Designing a minibinder against a Chloroflexota thioesterase domain-containing protein

The target is a thioesterase domain-containing protein from a Chloroflexota bacterium.

Target sequence: MGAPFSFYKDIVKPEWIDYNGHMSEAYYVLTFGFATEAFLNHIGAGENYRVLTGRSIYTVEAHINYLREVKEGAKLNFVTHILNFDSRRIHLFHTMYTDSNDQAIATTELMELHVDEQPRVSNMPEEILRKVREVFENHRELEIPSNVGRRINIGR

Starting binder: MIEKISISREEIEDHAEIVYKLKQKAKKGDKEAYRKAMNKMNALQYILTPEDYREFLKVLKNQ

A model of the two together, with the target as the first chain:
Amino acid sequence: MGAPFSFYKDIVKPEWIDYNGHMSEAYYVLTFGFATEAFLNHIGAGENYRVLTGRSIYTVEAHINYLREVKEGAKLNFVTHILNFDSRRIHLFHTMYTDSNDQAIATTELMELHVDEQPRVSNMPEEILRKVREVFENHRELEIPSNVGRRINIGR
Amino acid sequence: MIEKISISREEIEDHAEIVYKLKQKAKKGDKEAYRKAMNKMNALQYILTPEDYREFLKVLKNQ
């Protein structure tokens, strides 16, 4: 029985609030970045990996949907799905929730890319790929989020 | 986890020296040294204050 990856939580801080009294657009992006960092640390490809090897996983594409506003003090919880992967890339999807309701308040769809120390696009070492595979297998029976692959347009 | 510890500069330097030696062996292909370095860094990151872990990384980088 798979469960989505969920290791990053936070609380909306005063400095994240804009003049409208809601969390600024930029801090949705920042906190999604923290969720990505938590995932990368889990698979052994975060900062410590970079320090020891010079290698990294970079975010190379992001699509964000802003669905609901949040106010200072709201508790944030992040859920991460691996949608797919290969030897060099991980297709991730994060959903941001607040504990005060069951609705997604934002989502992001990301492409992650492994880069060696030169830097060049490179294969993930097997140790990292194994961990990615383990997370992906835990996600196989989960519903795919309904807005995966969504494009910006004015259409219906 | 809310309880982090702070350690002396000398202790930070001692930890950095240990990891640096393991890193050098890992660069030469020693997979066991790599695992030991990663495990030690992960453990330090878990128990140290964020400030002390940042300092550890700076010291390690300057080796």

All structures and binding effects here are computed predictions, not experimental findings.

1. Binder His15 (helix 1) has no steady target contact, while binder Tyr53 (helix 3) hydrogen-bonds to target Asn48. How does mutating His15 to Tyr and Tyr53 to His change predicted binding? Result: It erodes binding sharply, so the starting design remains the parent. No reliable pose emerges to explain why.

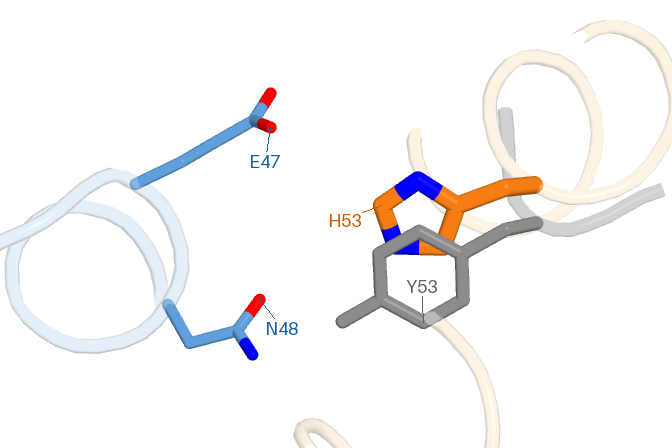
Tyr53 to His beside target Glu47 and Asn48, with the old side chain gray, the new one orange and target residues blue. Dashes in these pictures mark polar contacts in a single prediction; a bond that most other predictions lack is treated as absent in the text.

2. What is the expected affinity change for His15 to Tyr and Tyr53 to His plus Lys61 to Arg, at a helix 3 position without steady contact? Result: A large decrease. His53 only grazes target Glu47 and Asn48, and binder Arg54 loses its salt bridge to target Glu47. These losses may contribute, but Tyr15 could also be responsible.

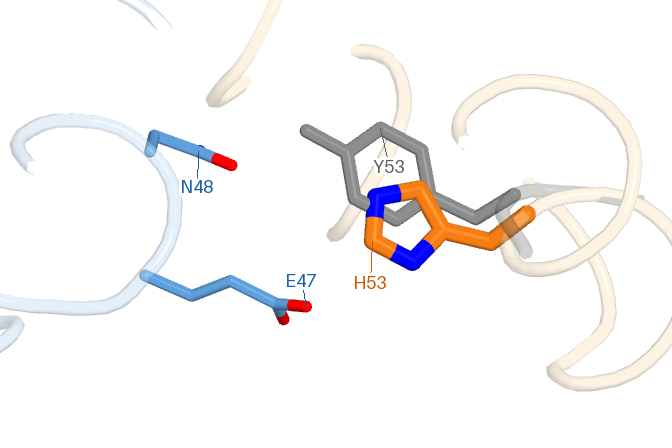
Tyr53 to His near target Glu47 and Asn48.

3. In helix 2, Arg35 brushes target Glu127 and Ala37 rests against target Leu52. Quick check on Arg35 to Met with Ala37 to Ser: predicted gain, loss, or wash? Result: Loss. Met35 makes no lasting contact. Ser37 still meets target Leu52, but its hydroxyl may suit that nonpolar neighbor poorly.

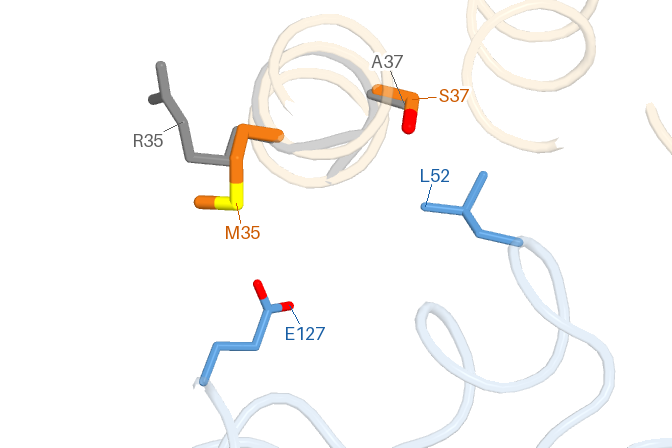
Ala37 to Ser and Arg35 to Met, with target Leu52 and Glu127.

4. Binder Ala26 (helix 1) and Lys61 lack steady contacts, and Arg35 skims target Glu127. How do Ala26 to Val, Arg35 to Thr and Lys61 to Arg change modelled binding? Result: They boost it, and this candidate becomes the parent. Only Val26 reaches the target, lightly touching its Leu52. It may extend the hydrophobic surface, though its effect is not isolated.

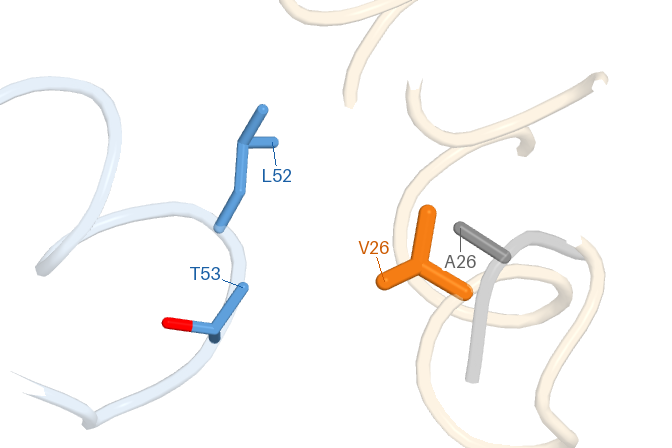
Ala26 to Val near target Leu52 and Thr53.

5. Val26 grazes target Leu52, and Met38 (helix 2) lies against target Asn48, Tyr49 and Leu52. What affinity change is expected for Val26 to Asn with Met38 to Tyr? Result: A large decrease, with no dependable pose. A rigid ring may not fit where flexible methionine does, and polar Asn26 may add a penalty.

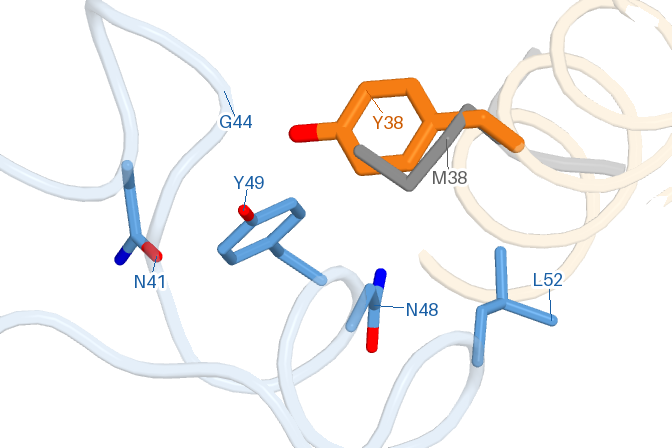
Met38 to Tyr among target Asn41, Gly44, Asn48, Tyr49 and Leu52.

6. Binder Met38 covers that same patch, and Arg54 (helix 3) forms a salt bridge with target Glu47. Met38 to Ala with Arg54 to Lys: predicted gain, loss, or wash? Result: A heavy loss. Ala38 scarcely reaches target Leu52, and Lys54 holds no contact. Alanine probably leaves a packing gap, although the two effects cannot be separated.

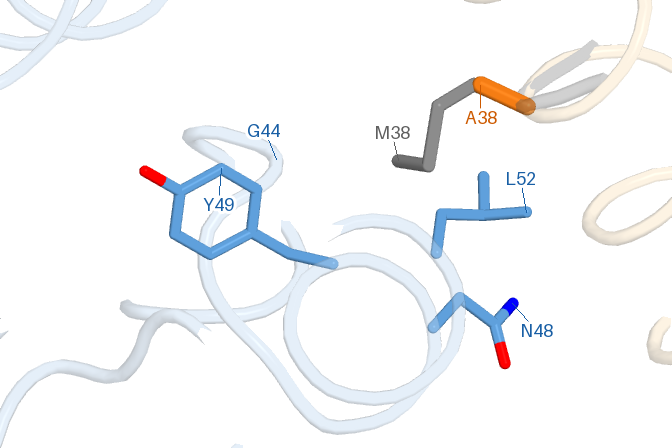
Met38 to Ala among target Gly44, Asn48, Tyr49 and Leu52.

7. Lys23 (helix 1) hydrogen-bonds to the target's Val51 backbone and leans on its Leu52, while Tyr53 and Arg54 engage target Asn48 and Glu47. How do Lys23 to Arg, Tyr53 to Lys and Arg54 to Tyr change computed binding? Result: They erode it greatly. Arg23 keeps lysine's contacts, Lys53 trades target Asn48 for a salt bridge to target Glu47, and Tyr54 disengages. Relocating the bridge apparently cannot offset the other changes.

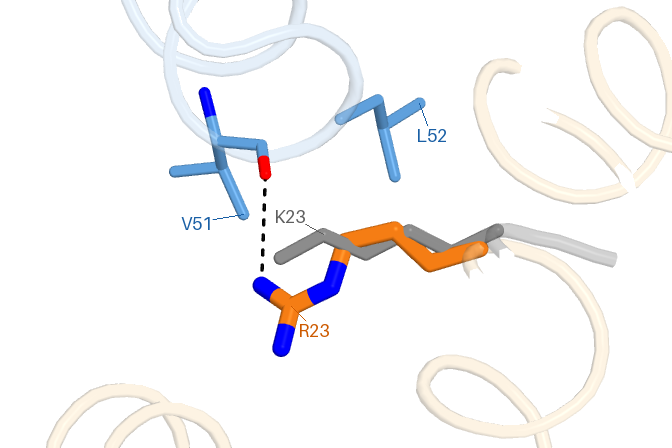
Lys23 to Arg beside target Val51 and Leu52.

8. Binder Lys36 (helix 2) has no stable contact, and Tyr53 hydrogen-bonds to target Asn48. What is the expected affinity change for Lys36 to Glu with Tyr53 to His? Result: An increase, and both mutations carry forward. His53 keeps the hydrogen bond, and Glu36 stays unengaged. Binder Tyr34 gains packing against target Glu127, and the binder's Met41 backbone bonds to target Asn48. These additions may outweigh the loss of Arg54's salt bridge.

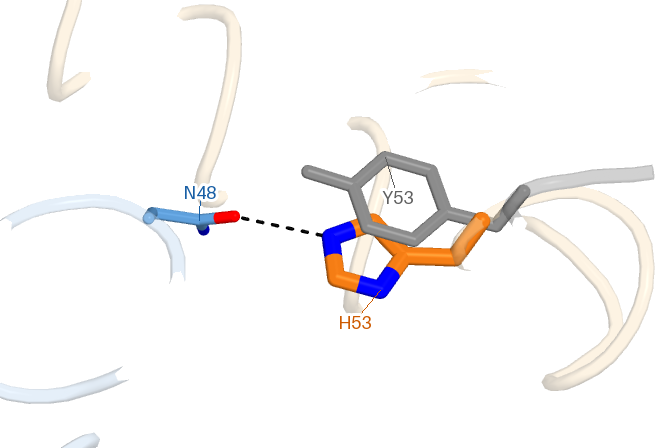
Tyr53 to His beside target Asn48.

9. Binder Asp30 (a loop) and Glu36 lack steady contacts, while Asn42 (helix 2) hydrogen-bonds to target Asn48. Asp30 to Ser, Glu36 to Lys and Asn42 to Asp: modelled gain, loss, or wash? Result: A large loss. Asp42 keeps the bond, but binder Tyr34 and Met38 slip off target Tyr49, and Tyr34 also leaves target Leu52. Looser helix 2 packing is a plausible cause.

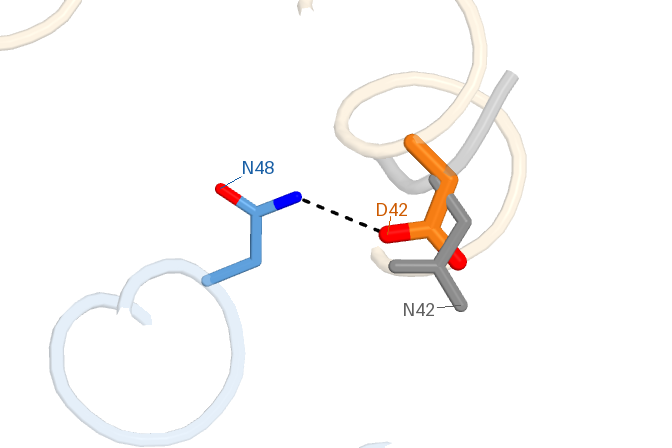
Asn42 to Asp beside target Asn48.

10. Lys23 holds target Val51 and Leu52, Lys31 (helix 2) brushes target Glu127, and Met38 covers target Gly44, Asn48, Tyr49 and Leu52. How do Lys23 to Met, Lys31 to Asp and Met38 to Ile change predicted binding? Result: They erode it severely, leaving no trustworthy pose. Methionine cannot donate lysine's hydrogen bond, Asp31 may repel target Glu127, and branched Ile38 may fit poorly.

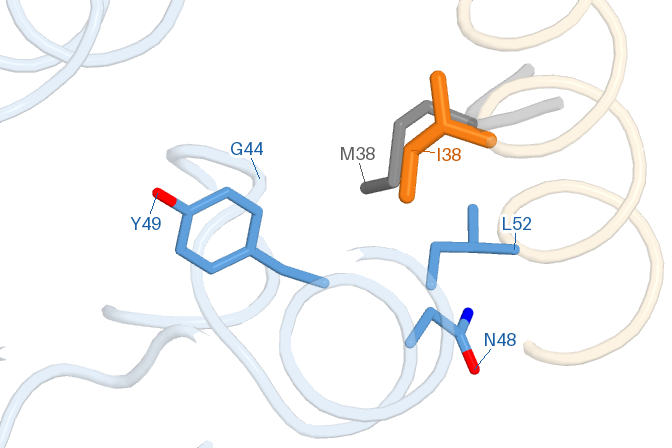
Met38 to Ile among target Gly44, Asn48, Tyr49 and Leu52.

11. Tyr34 (helix 2) spans target Tyr49, Leu52, Thr53 and Glu127, and Leu60 (helix 3) meets target Val51. What affinity change is expected for Tyr34 to Glu with Leu60 to Tyr? Result: A steep decrease. Glu34 retains only target Thr53 while adding a salt bridge to target Arg55, and Tyr60 stays on target Val51. Binder Lys23's hydrogen bond shifts to the target's Leu52 backbone. The new charge pair probably cannot replace broad aromatic packing.

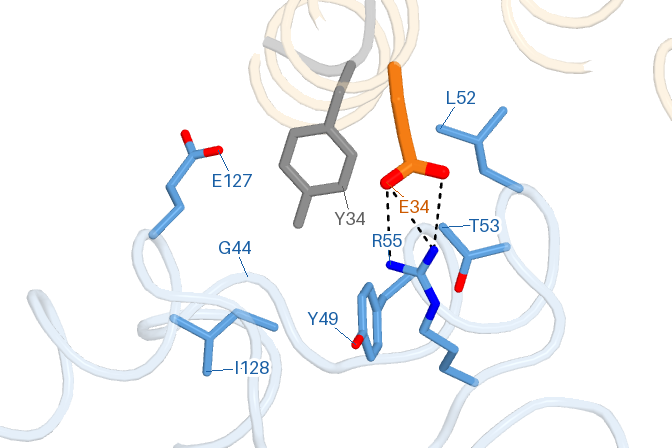
Tyr34 to Glu, with target residues including Tyr49, Leu52, Thr53, Arg55 and Glu127.

12. Met41 (helix 2) contacts target Asn48, Val51 and Leu52, and Leu57 (helix 3) contacts target Glu47 and Val51. Binder Lys31 and Met38 sit as before. Lys31 to Ala, Met38 to Val, Met41 to Arg and Leu57 to Ile: predicted gain, loss, or wash? Result: A major loss, and the binder cannot be placed with confidence. Shortening one methionine and replacing the other with a charged residue may disrupt hydrophobic packing.

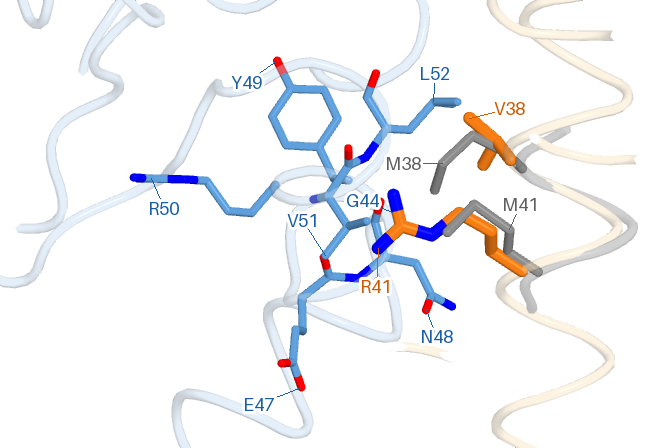
Met38 to Val and Met41 to Arg, laid onto the parent's pose near target Asn48, Tyr49, Val51 and Leu52.

13. His53 hydrogen-bonds to target Asn48, while binder Arg54 now lacks a steady partner. How do His53 to Asn and Arg54 to Gln change modelled binding? Result: They leave it about as is, and the parent stays. Asn53 loses its contact while Gln54 hydrogen-bonds to target Glu47, so the changes may cancel.

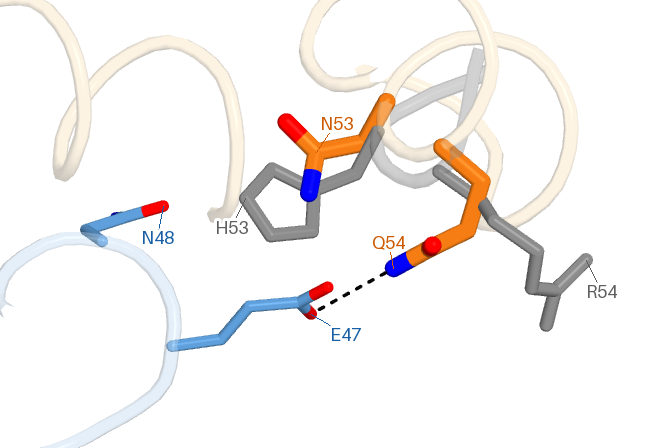
His53 to Asn and Arg54 to Gln beside target Glu47 and Asn48.

14. Binder Glu10 and Asp14 (helix 1), Asn39 (helix 2) and Arg54 all lack lasting contacts. What affinity change is expected for Glu10 to Lys, Asp14 to Gly, Asn39 to Asp and Arg54 to Gln? Result: An increase, making this the parent. Of the four, only Gln54 engages, hydrogen-bonding to target Glu47. Adding that bond while keeping binder His53 may help, though the other mutations could act indirectly.

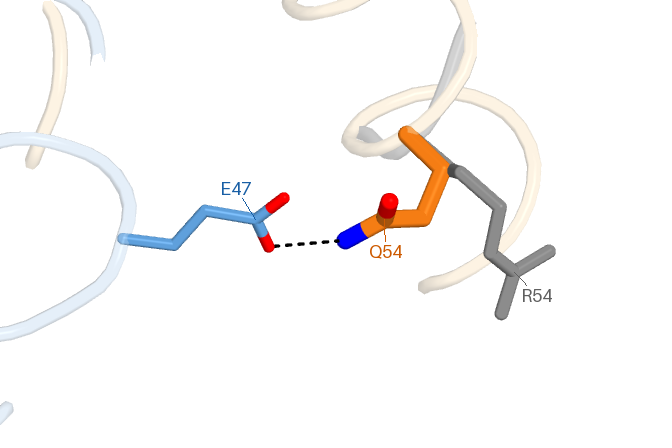
Arg54 to Gln beside target Glu47.

15. Binder Glu3 (a loop), Gln24 (helix 1) and Lys40 (helix 2) make no steady contacts. Glu3 to Pro, Gln24 to Lys and Lys40 to Leu: computed gain, loss, or wash? Result: A large loss. The new residues are equally unengaged, so contacts do not explain it.

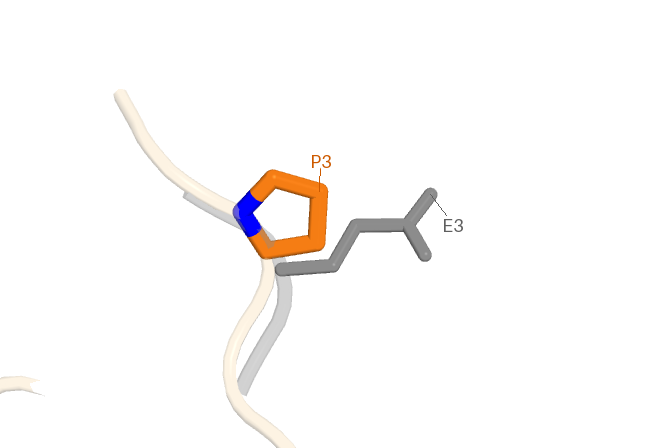
Glu3 to Pro, with no target residue close enough to draw.

16. Val26 grazes target Leu52, Leu60 and Arg61 rest on target Val51, and Arg61 now also forms a salt bridge with target Glu47. How do Val26 to Ile, Leu60 to Phe and Arg61 to Ser change predicted binding? Result: They erode it sharply. Ile26 and Phe60 press against target Leu52, but the salt bridge and binder Lys23's hydrogen bond disappear. Extra nonpolar contact seemingly cannot repay these losses.

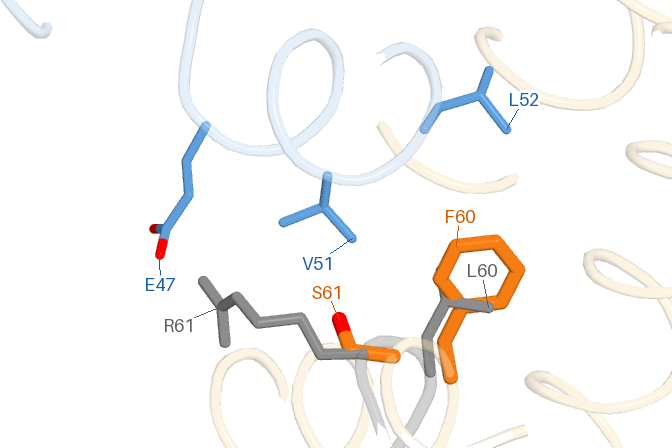
Leu60 to Phe and Arg61 to Ser near target Glu47, Val51 and Leu52.

17. Gln45 (helix 2) hydrogen-bonds to target Asn48, Leu57 lies against target Glu47 and Val51, and Leu60 also meets target Val51. What affinity change is expected for Gln45 to Met, Leu57 to Glu and Leu60 to Phe? Result: A large decrease. Phe60 keeps its contact, but Met45 moves to target Glu47, and neither it nor binder His53 bonds to target Asn48. Glu57 sits close to target Glu47, so repulsion probably compounds the lost bonds.

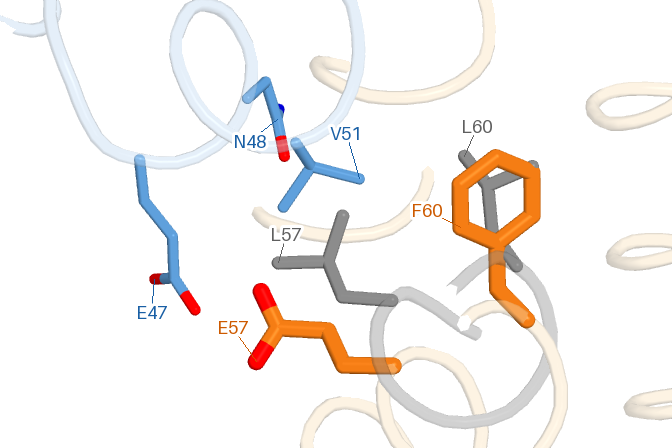
Leu57 to Glu and Leu60 to Phe near target Glu47, Asn48 and Val51.

The best design is candidate 14, with a confidently modelled interface and far better predicted binding than the start.

Final binder: MIEKISISRKEIEGHAEIVYKLKQKVKKGDKEAYTEAMDKMNALQYILTPEDHQEFLKVLRNQ

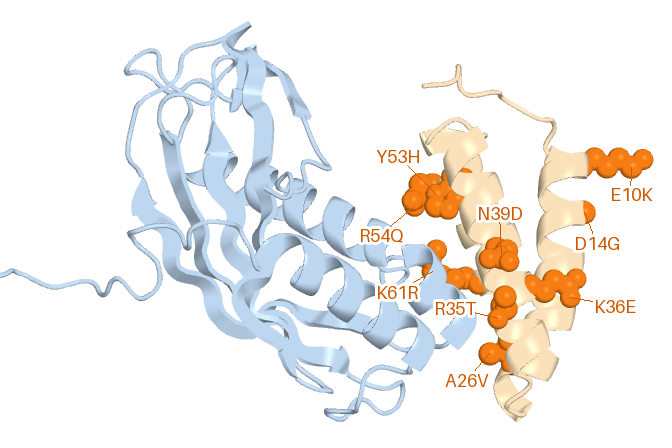
The final complex, with the target pale blue, the binder pale orange and side chains that differ from the start as orange spheres.

The predictions favor a binder that covers target Tyr49, Val51 and Leu52 with largely nonpolar side chains: aromatic Tyr34, small Ala37, flexible Met38 and Met41, and Leu57 and Leu60. Polar partners complete the interface. Binder Asn42, Gln45 and His53 hydrogen-bond to target Asn48, binder Gln54 and positive Arg61 engage target Glu47, and binder Lys23 donates a hydrogen bond to the target's Val51 backbone.

They disfavor candidates that replace binder Met38, put charges at binder positions 34 or 41, bring an acid beside target Glu47, or trade polar bonds for hydrophobic bulk. Because the mutations come in groups, these preferences are inferences, and context matters: binder His53 appears in both predicted losses and a predicted gain.